# Nanobody mutations at the surface of a hemoglobin-like protein

The nanobody covers a patch of helices and loops on its target, a hemoglobin-like protein. This surface offers aromatic and aliphatic side chains for packing, along with exposed backbone groups for hydrogen bonding. All structures and binding outcomes described here are computed, not measured.

Target sequence: MSGGAHEDVPLGPDNTPYDSMGGEARVRLLADTFYEVMDRNPEFQGIRALHPDDLGTSRDKFFQFLSGWLGGPQLYIQQHGHPRLRMRHAPFPIGESERDQWLGCMAEAMDEMSISGQLRTFLDARFAQVADFMRNRG

Starting nanobody: EVQLVESGGGVVQPGRSLRLSCAASGFTISDYYMHWVRQAPGKGLEWIGNINIWDQTVYNPSLKSLVTISRDDSTNTLYLQMNSLRAEDTAIYYCARDDFGLGDLDYWGKGTLVTVSS

Backbone model:
Amino acid sequence: MSGGAHEDVPLGPDNTPYDSMGGEARVRLLADTFYEVMDRNPEFQGIRALHPDDLGTSRDKFFQFLSGWLGGPQLYIQQHGHPRLRMRHAPFPIGESERDQWLGCMAEAMDEMSISGQLRTFLDARFAQVADFMRNRG
Amino acid sequence: EVQLVESGGGVVQPGRSLRLSCAASGFTISDYYMHWVRQAPGKGLEWIGNINIWDQTVYNPSLKSLVTISRDDSTNTLYLQMNSLRAEDTAIYYCARDDFGLGDLDYWGKGTLVTVSS
């Protein structure tokens, strides 16, 4: 029984994506699953190569960012300050291939977690916008 | 056309409170992360806080007890309430729009000057 999943309530301040996904544990699982997919699936080796060999710090930072971004606790800002994600990615080549790989990796992670319904529709749209915004080659 | 216009600045005595306004046009402020940032004379930019699309606020820890960010959707206006003002709060105060909640501030107002002086 998922106490945080409100399938009948539209996403918004009363049912954030954080709440709808199931709170901290499920958001952490999404961050972890995303990097596990990236690490194991050769289709995503292009974006894997942009990361350090040890993904531990990347997973922690991504979870902390996702928590606040989805309407949960603002963990990234509390620990690392304002993210400035496009600026932080400026040294890395982020073109159409990297965008598509990132989105494919995230889609596979969401599939493995059975993320569906209005939450999946929202995340698909938001991640597509964000991934395209992060492109700096192109 | 996206515009942000700050107002409410001026000279104010230490210990007083001041509310700054940021009038937005060309977009609906509740659809975006909205931030307040300030720049004291001779210093870099200092992030004050934001209000997100989920109506949650977060503040720079060093300012958390002194400031409140709010939004009036009916007037499309962002506010910064500042209390117990001190000389070090003298700065140009900017509001800014963050299109995707990624911390990249895409559109800025021209700023409003607050001078805290006895």

Residues are numbered sequentially along each chain, not by an antibody scheme. Each mutation is made in the binder and compared with the baseline, the best design so far.

## 1. Q56L

With Q56L on the binder, predicted affinity decreases relative to the baseline. Gln56, in CDR2, rests against target Gly71 and hydrogen-bonds to its backbone. A leucine side chain cannot form hydrogen bonds, which may explain the loss, although the variant has no reliable pose to confirm it.

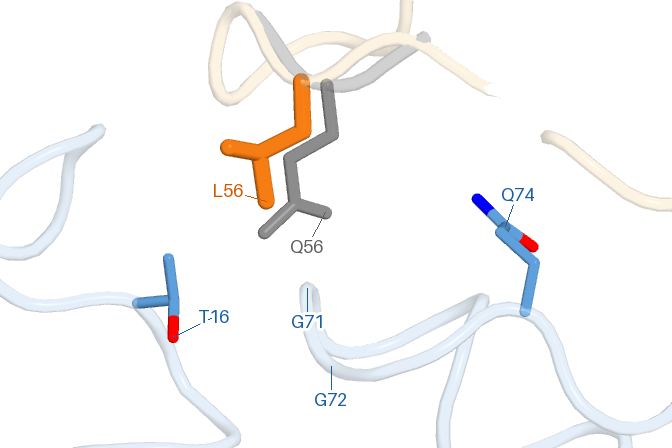
Q56L is shown near target Thr16, Gly71, Gly72 and Gln74, with the old side chain gray, the new one orange and target residues blue. Throughout, dashed lines are the polar contacts of just the one model drawn; the description keeps to bonds found in a majority of the models.

## 2. D104W

Here D104W lowers predicted binding. Asp104, in CDR3, hydrogen-bonds to the backbone of target Leu85, Arg86 and Met87, and lies against Arg84, Arg86 and Phe133. The tryptophan's placement is uncertain, but a bulky indole is probably a poor substitute for a compact carboxylate that can accept bonds from backbone amides.

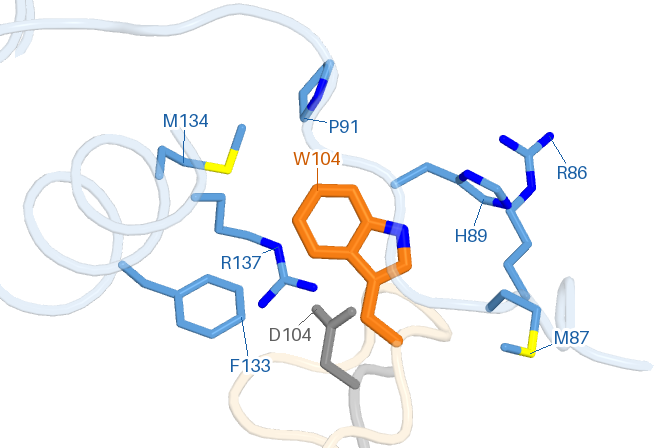
D104W is shown with target residues including Arg86, Met87 and Phe133.

## 3. G103D

The G103D variant is dropped, as it is predicted to bind worse. The backbone of Gly103, in CDR3, hydrogen-bonds to target His82. The new contacts cannot be assigned with confidence; adding a side chain may crowd the loop or restrict its shape.

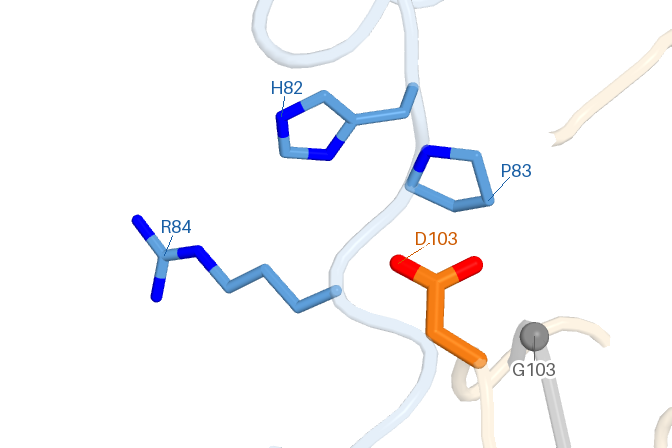
G103D is shown with target His82, Pro83 and Arg84.

## 4. Y33W

With Y33W, predicted affinity increases greatly, and the variant becomes the baseline. Tyr33, in CDR1, hydrogen-bonds to the backbone of target Trp69, whereas Trp33 packs against that residue. Backbone hydrogen bonds also disappear between binder Phe100 and target Arg126, and between binder Leu102 and target Arg84. Contact through the broader aromatic ring appears to outweigh these losses.

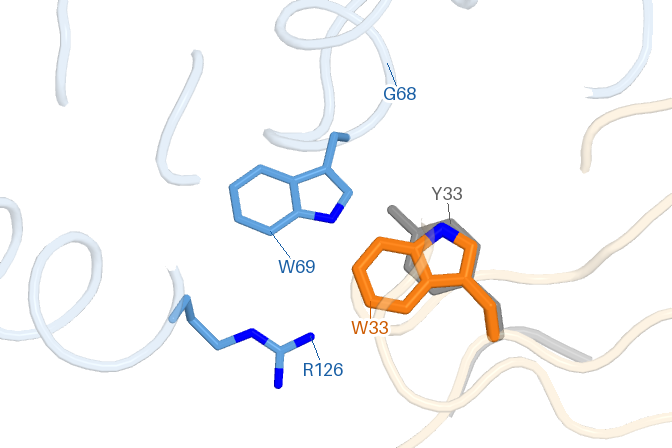
Y33W is shown with target Gly68, Trp69 and Arg126.

## 5. W33I

Here W33I sharply lowers modelled binding. It removes the indole that meets target Trp69, and no dependable pose emerges. The short, branched isoleucine probably cannot cover the same surface.

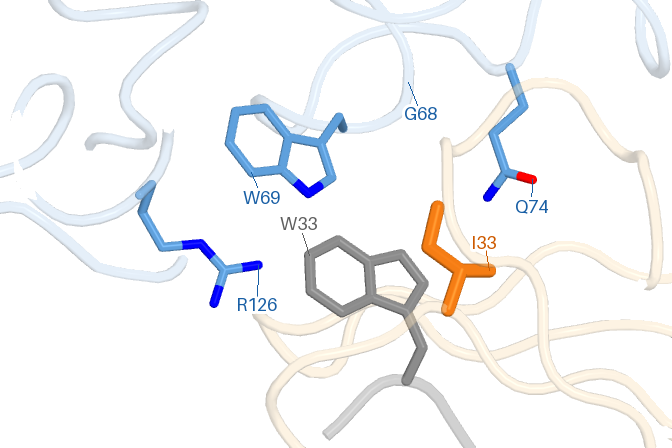
W33I is shown with target Gly68, Trp69, Gln74 and Arg126.

## 6. I53V

The I53V variant is set aside, with weaker predicted binding. Ile53, in CDR2, only grazes target Pro13 and Arg126, and the shorter valine keeps just the Pro13 contact. Such marginal contacts explain little of the decline.

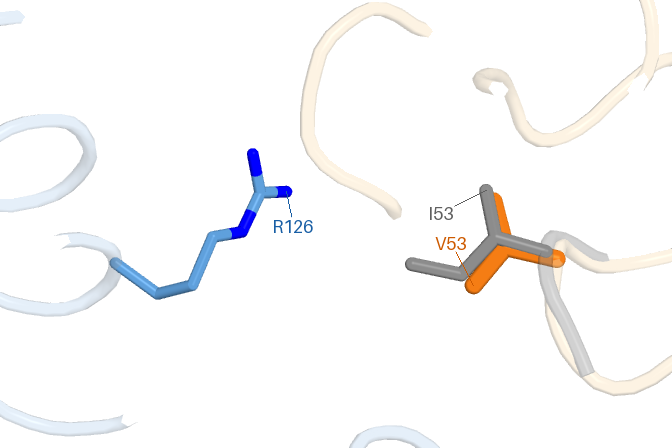
I53V is shown with target Arg126.

## 7. I53M

With I53M, computed affinity falls below the baseline. Methionine brushes target Pro13 and Arg126 as isoleucine does, and binder Gln56 gains a hydrogen bond to target Gln74, so the contacts do not explain the result. Since both a shorter and a longer side chain fare worse, isoleucine's particular shape may support CDR2.

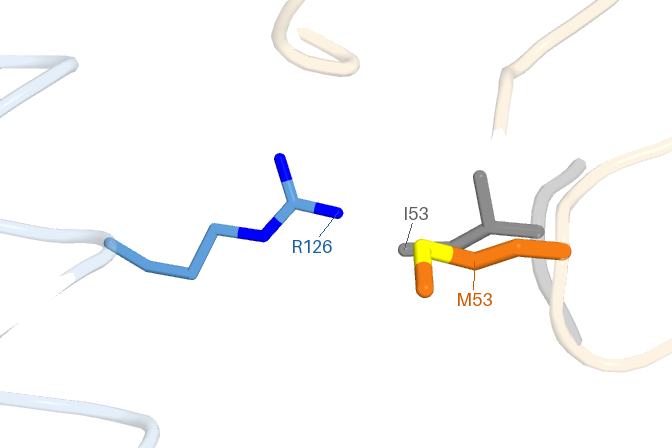
I53M is shown with target Arg126.

## 8. W33L

Here W33L greatly lowers predicted binding. Trp33 sits against target Trp69, but its replacement cannot be placed reliably. With leucine, isoleucine and tyrosine all far behind tryptophan, the position seems to need a large, flat ring system beyond simple hydrophobicity.

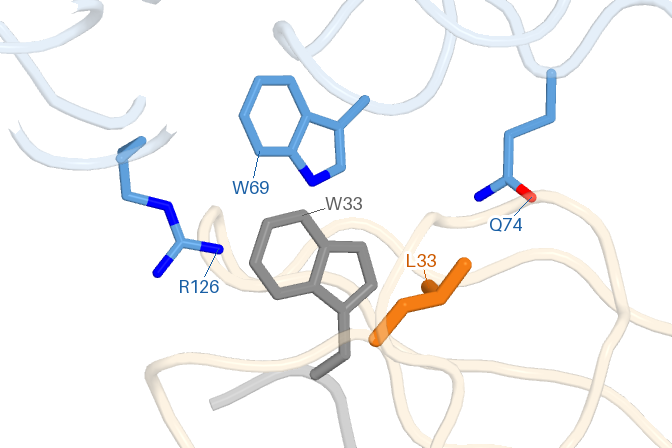
W33L is shown with target Trp69, Gln74 and Arg126.

## 9. L102F

The L102F variant is dropped, as it is expected to bind far worse. Leu102, in CDR3, nestles among target Phe65, Leu85, Val130 and Phe133 and shares a backbone-to-backbone hydrogen bond with Leu85. The variant's pose is uncertain, but a rigid phenyl ring may be too large for this hydrophobic pocket.

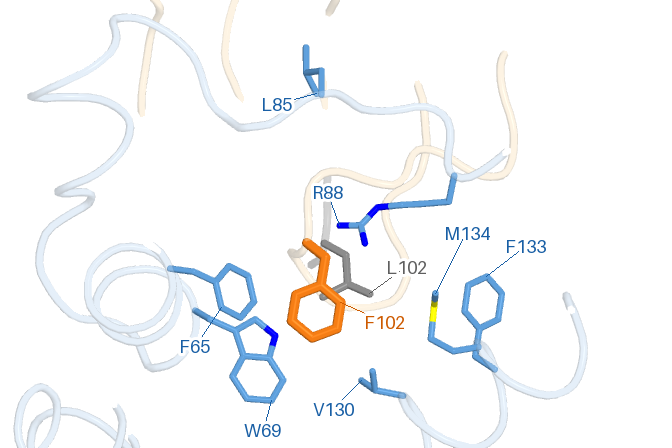
L102F is shown with target residues including Phe65, Leu85, Val130 and Phe133.

## 10. W54F

With W54F, predicted affinity decreases steeply. Trp54, in CDR2, contacts target Gly12, Thr16, Pro17, Leu70, Gly71 and Phe122 and hydrogen-bonds to the Trp69 backbone. Phenylalanine keeps most of this packing but loses the Gly12 contact and the bond, consistent with its smaller ring and lack of an indole NH.

Hydrogen bonds also vanish from binder Trp47 and Gly103 to target His82, and from binder Asp104 to target Met87. Trp54 may therefore help seat the whole interface.

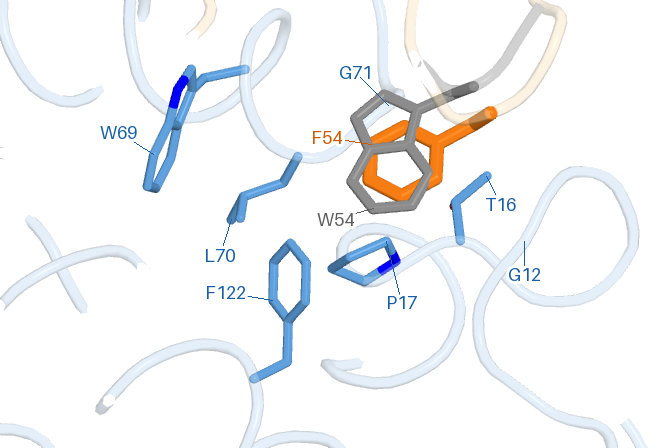
W54F is shown with target residues including Gly12, Pro17, Trp69 and Phe122.

## 11. G101P

Here G101P strongly lowers computed binding. Gly101, in CDR3, makes only glancing contact with target Phe65 and Trp69, and the variant yields no trustworthy pose. Proline's constrained backbone may distort the loop that positions binder Phe100 and Leu102.

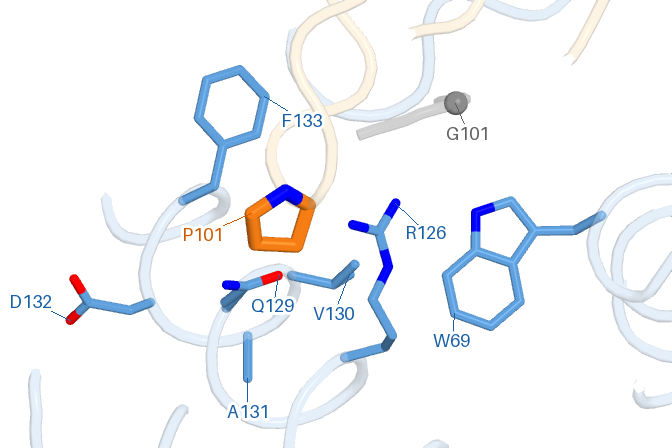
G101P is laid onto the earlier design's pose, with target residues including Trp69, Val130 and Phe133.

## 12. D106Q

The D106Q variant is predicted to bind better and is kept, joining Y33W in the baseline. Asp106, in CDR3, scarcely reaches target Phe133, while Gln106 packs against it. A longer, uncharged side chain plausibly suits this aromatic surface better than a carboxylate.

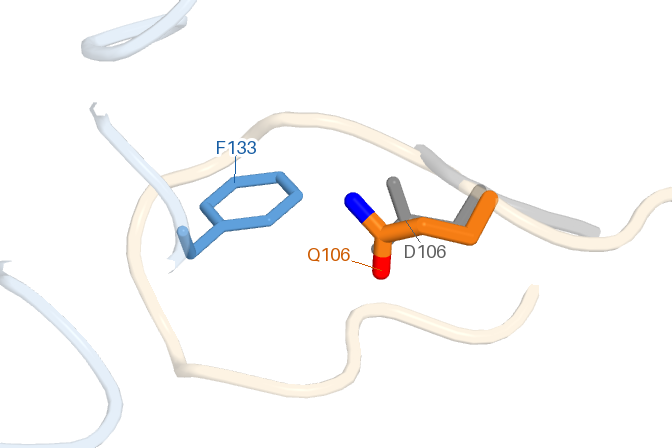
D106Q is shown with target Phe133.

## 13. G103T

With G103T, modelled affinity falls far below the baseline. In place of glycine's bond to target His82, threonine contacts target Pro83 and Leu85 and hydrogen-bonds to the Arg84 backbone. Binder Trp47 and Pro61 also gain packing against target Pro83 and Gly81, respectively.

However, Trp47 loses its hydrogen bond to target His82, and binder Leu102 loses both its packing and its backbone bond with target Leu85. The new contacts seem to displace more valuable ones. Together with G103D, this suggests that the loop fits best with no side chain here.

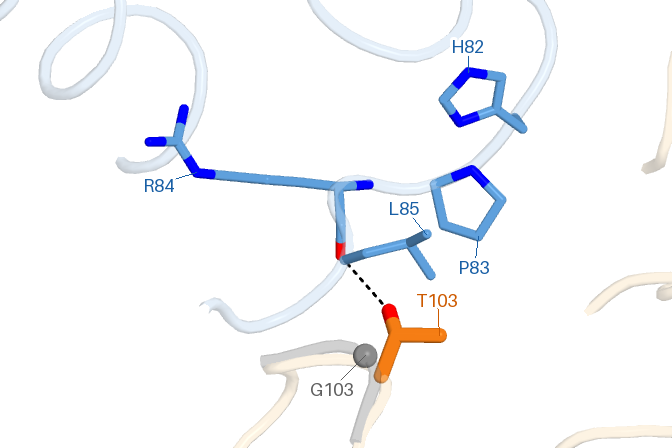
G103T is shown with target His82, Pro83, Arg84 and Leu85.

## 14. W54L

Here W54L lowers predicted binding by a wide margin. The new contacts are uncertain, but leucine, like phenylalanine, lacks the indole's breadth and hydrogen-bond donor. It probably preserves neither the full packing nor the bond to target Trp69.

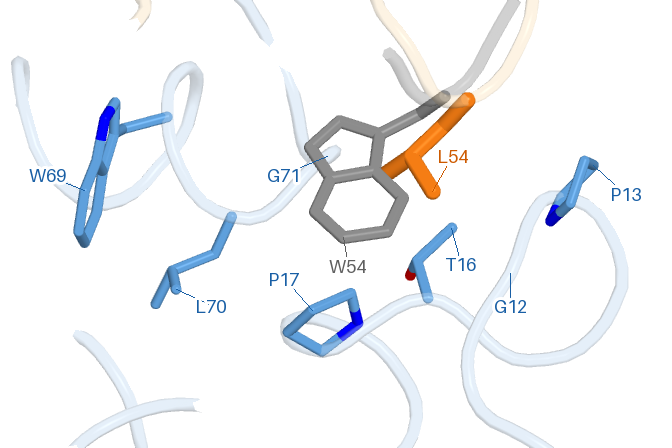
W54L is shown with target residues including Thr16, Pro17, Trp69 and Leu70.

## 15. Y59N

The Y59N variant is kept as the new baseline, with better predicted binding. At this CDR2 position, both tyrosine and asparagine only skim target Ile77. Binder Pro61, in the framework, now packs against Ile77, so the benefit may be indirect, through a small local rearrangement.

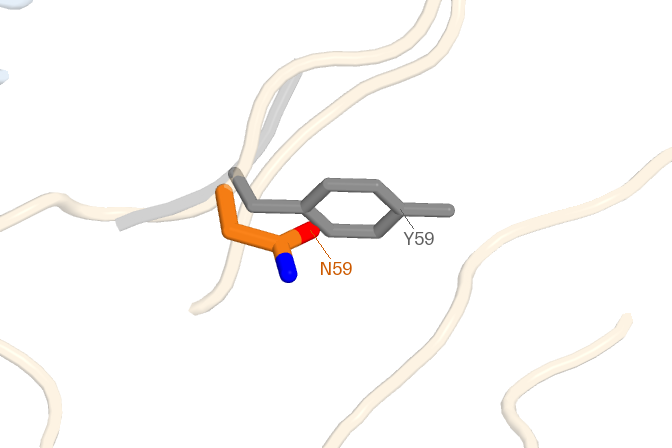
Y59N is shown with no target residue close enough to be drawn.

## Final design and target preferences

The best design carries Y33W, Y59N and D106Q. It is predicted to bind far better than the starting nanobody, and its interface is modelled with confidence.

Final sequence: EVQLVESGGGVVQPGRSLRLSCAASGFTISDYWMHWVRQAPGKGLEWIGNINIWDQTVNNPSLKSLVTISRDDSTNTLYLQMNSLRAEDTAIYYCARDDFGLGDLQYWGKGTLVTVSS

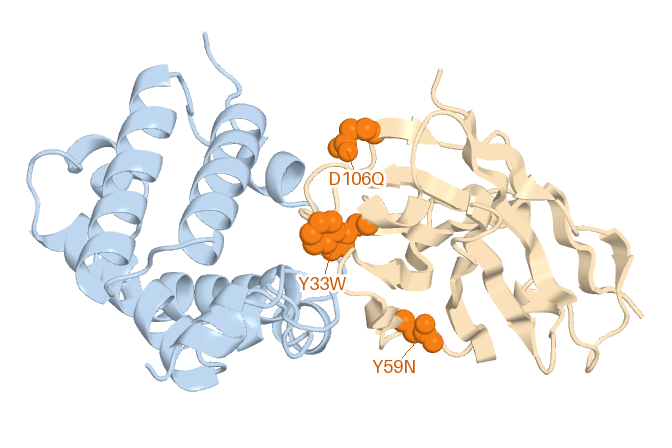
The final complex is shown with the target pale blue, the binder pale orange and side chains that differ from the start as orange spheres.

The predictions favor tryptophan at binder positions 33 and 54, one packing against target Trp69 and the other bonding to its backbone while covering the neighboring surface. In CDR3, they favor leucine at 102 for the hydrophobic pocket, aspartate at 104 for the target backbone from Leu85 to Met87, and glycine at 101 and 103. At the margins, they prefer Ile53, Asn59 and a neutral Gln106 beside target Phe133. Binder Gln56 keeps a polar link to target Gly71. Binder Trp47, Asp55, Val58, Pro61 and Phe100 also make contacts, but their preferences are untested.

The models disfavor shrinking either Trp33 or Trp54, enlarging Leu102, replacing Gln56 or Asp104 with hydrophobic residues, and stiffening or crowding the CDR3 glycines, even where doing so creates new contacts.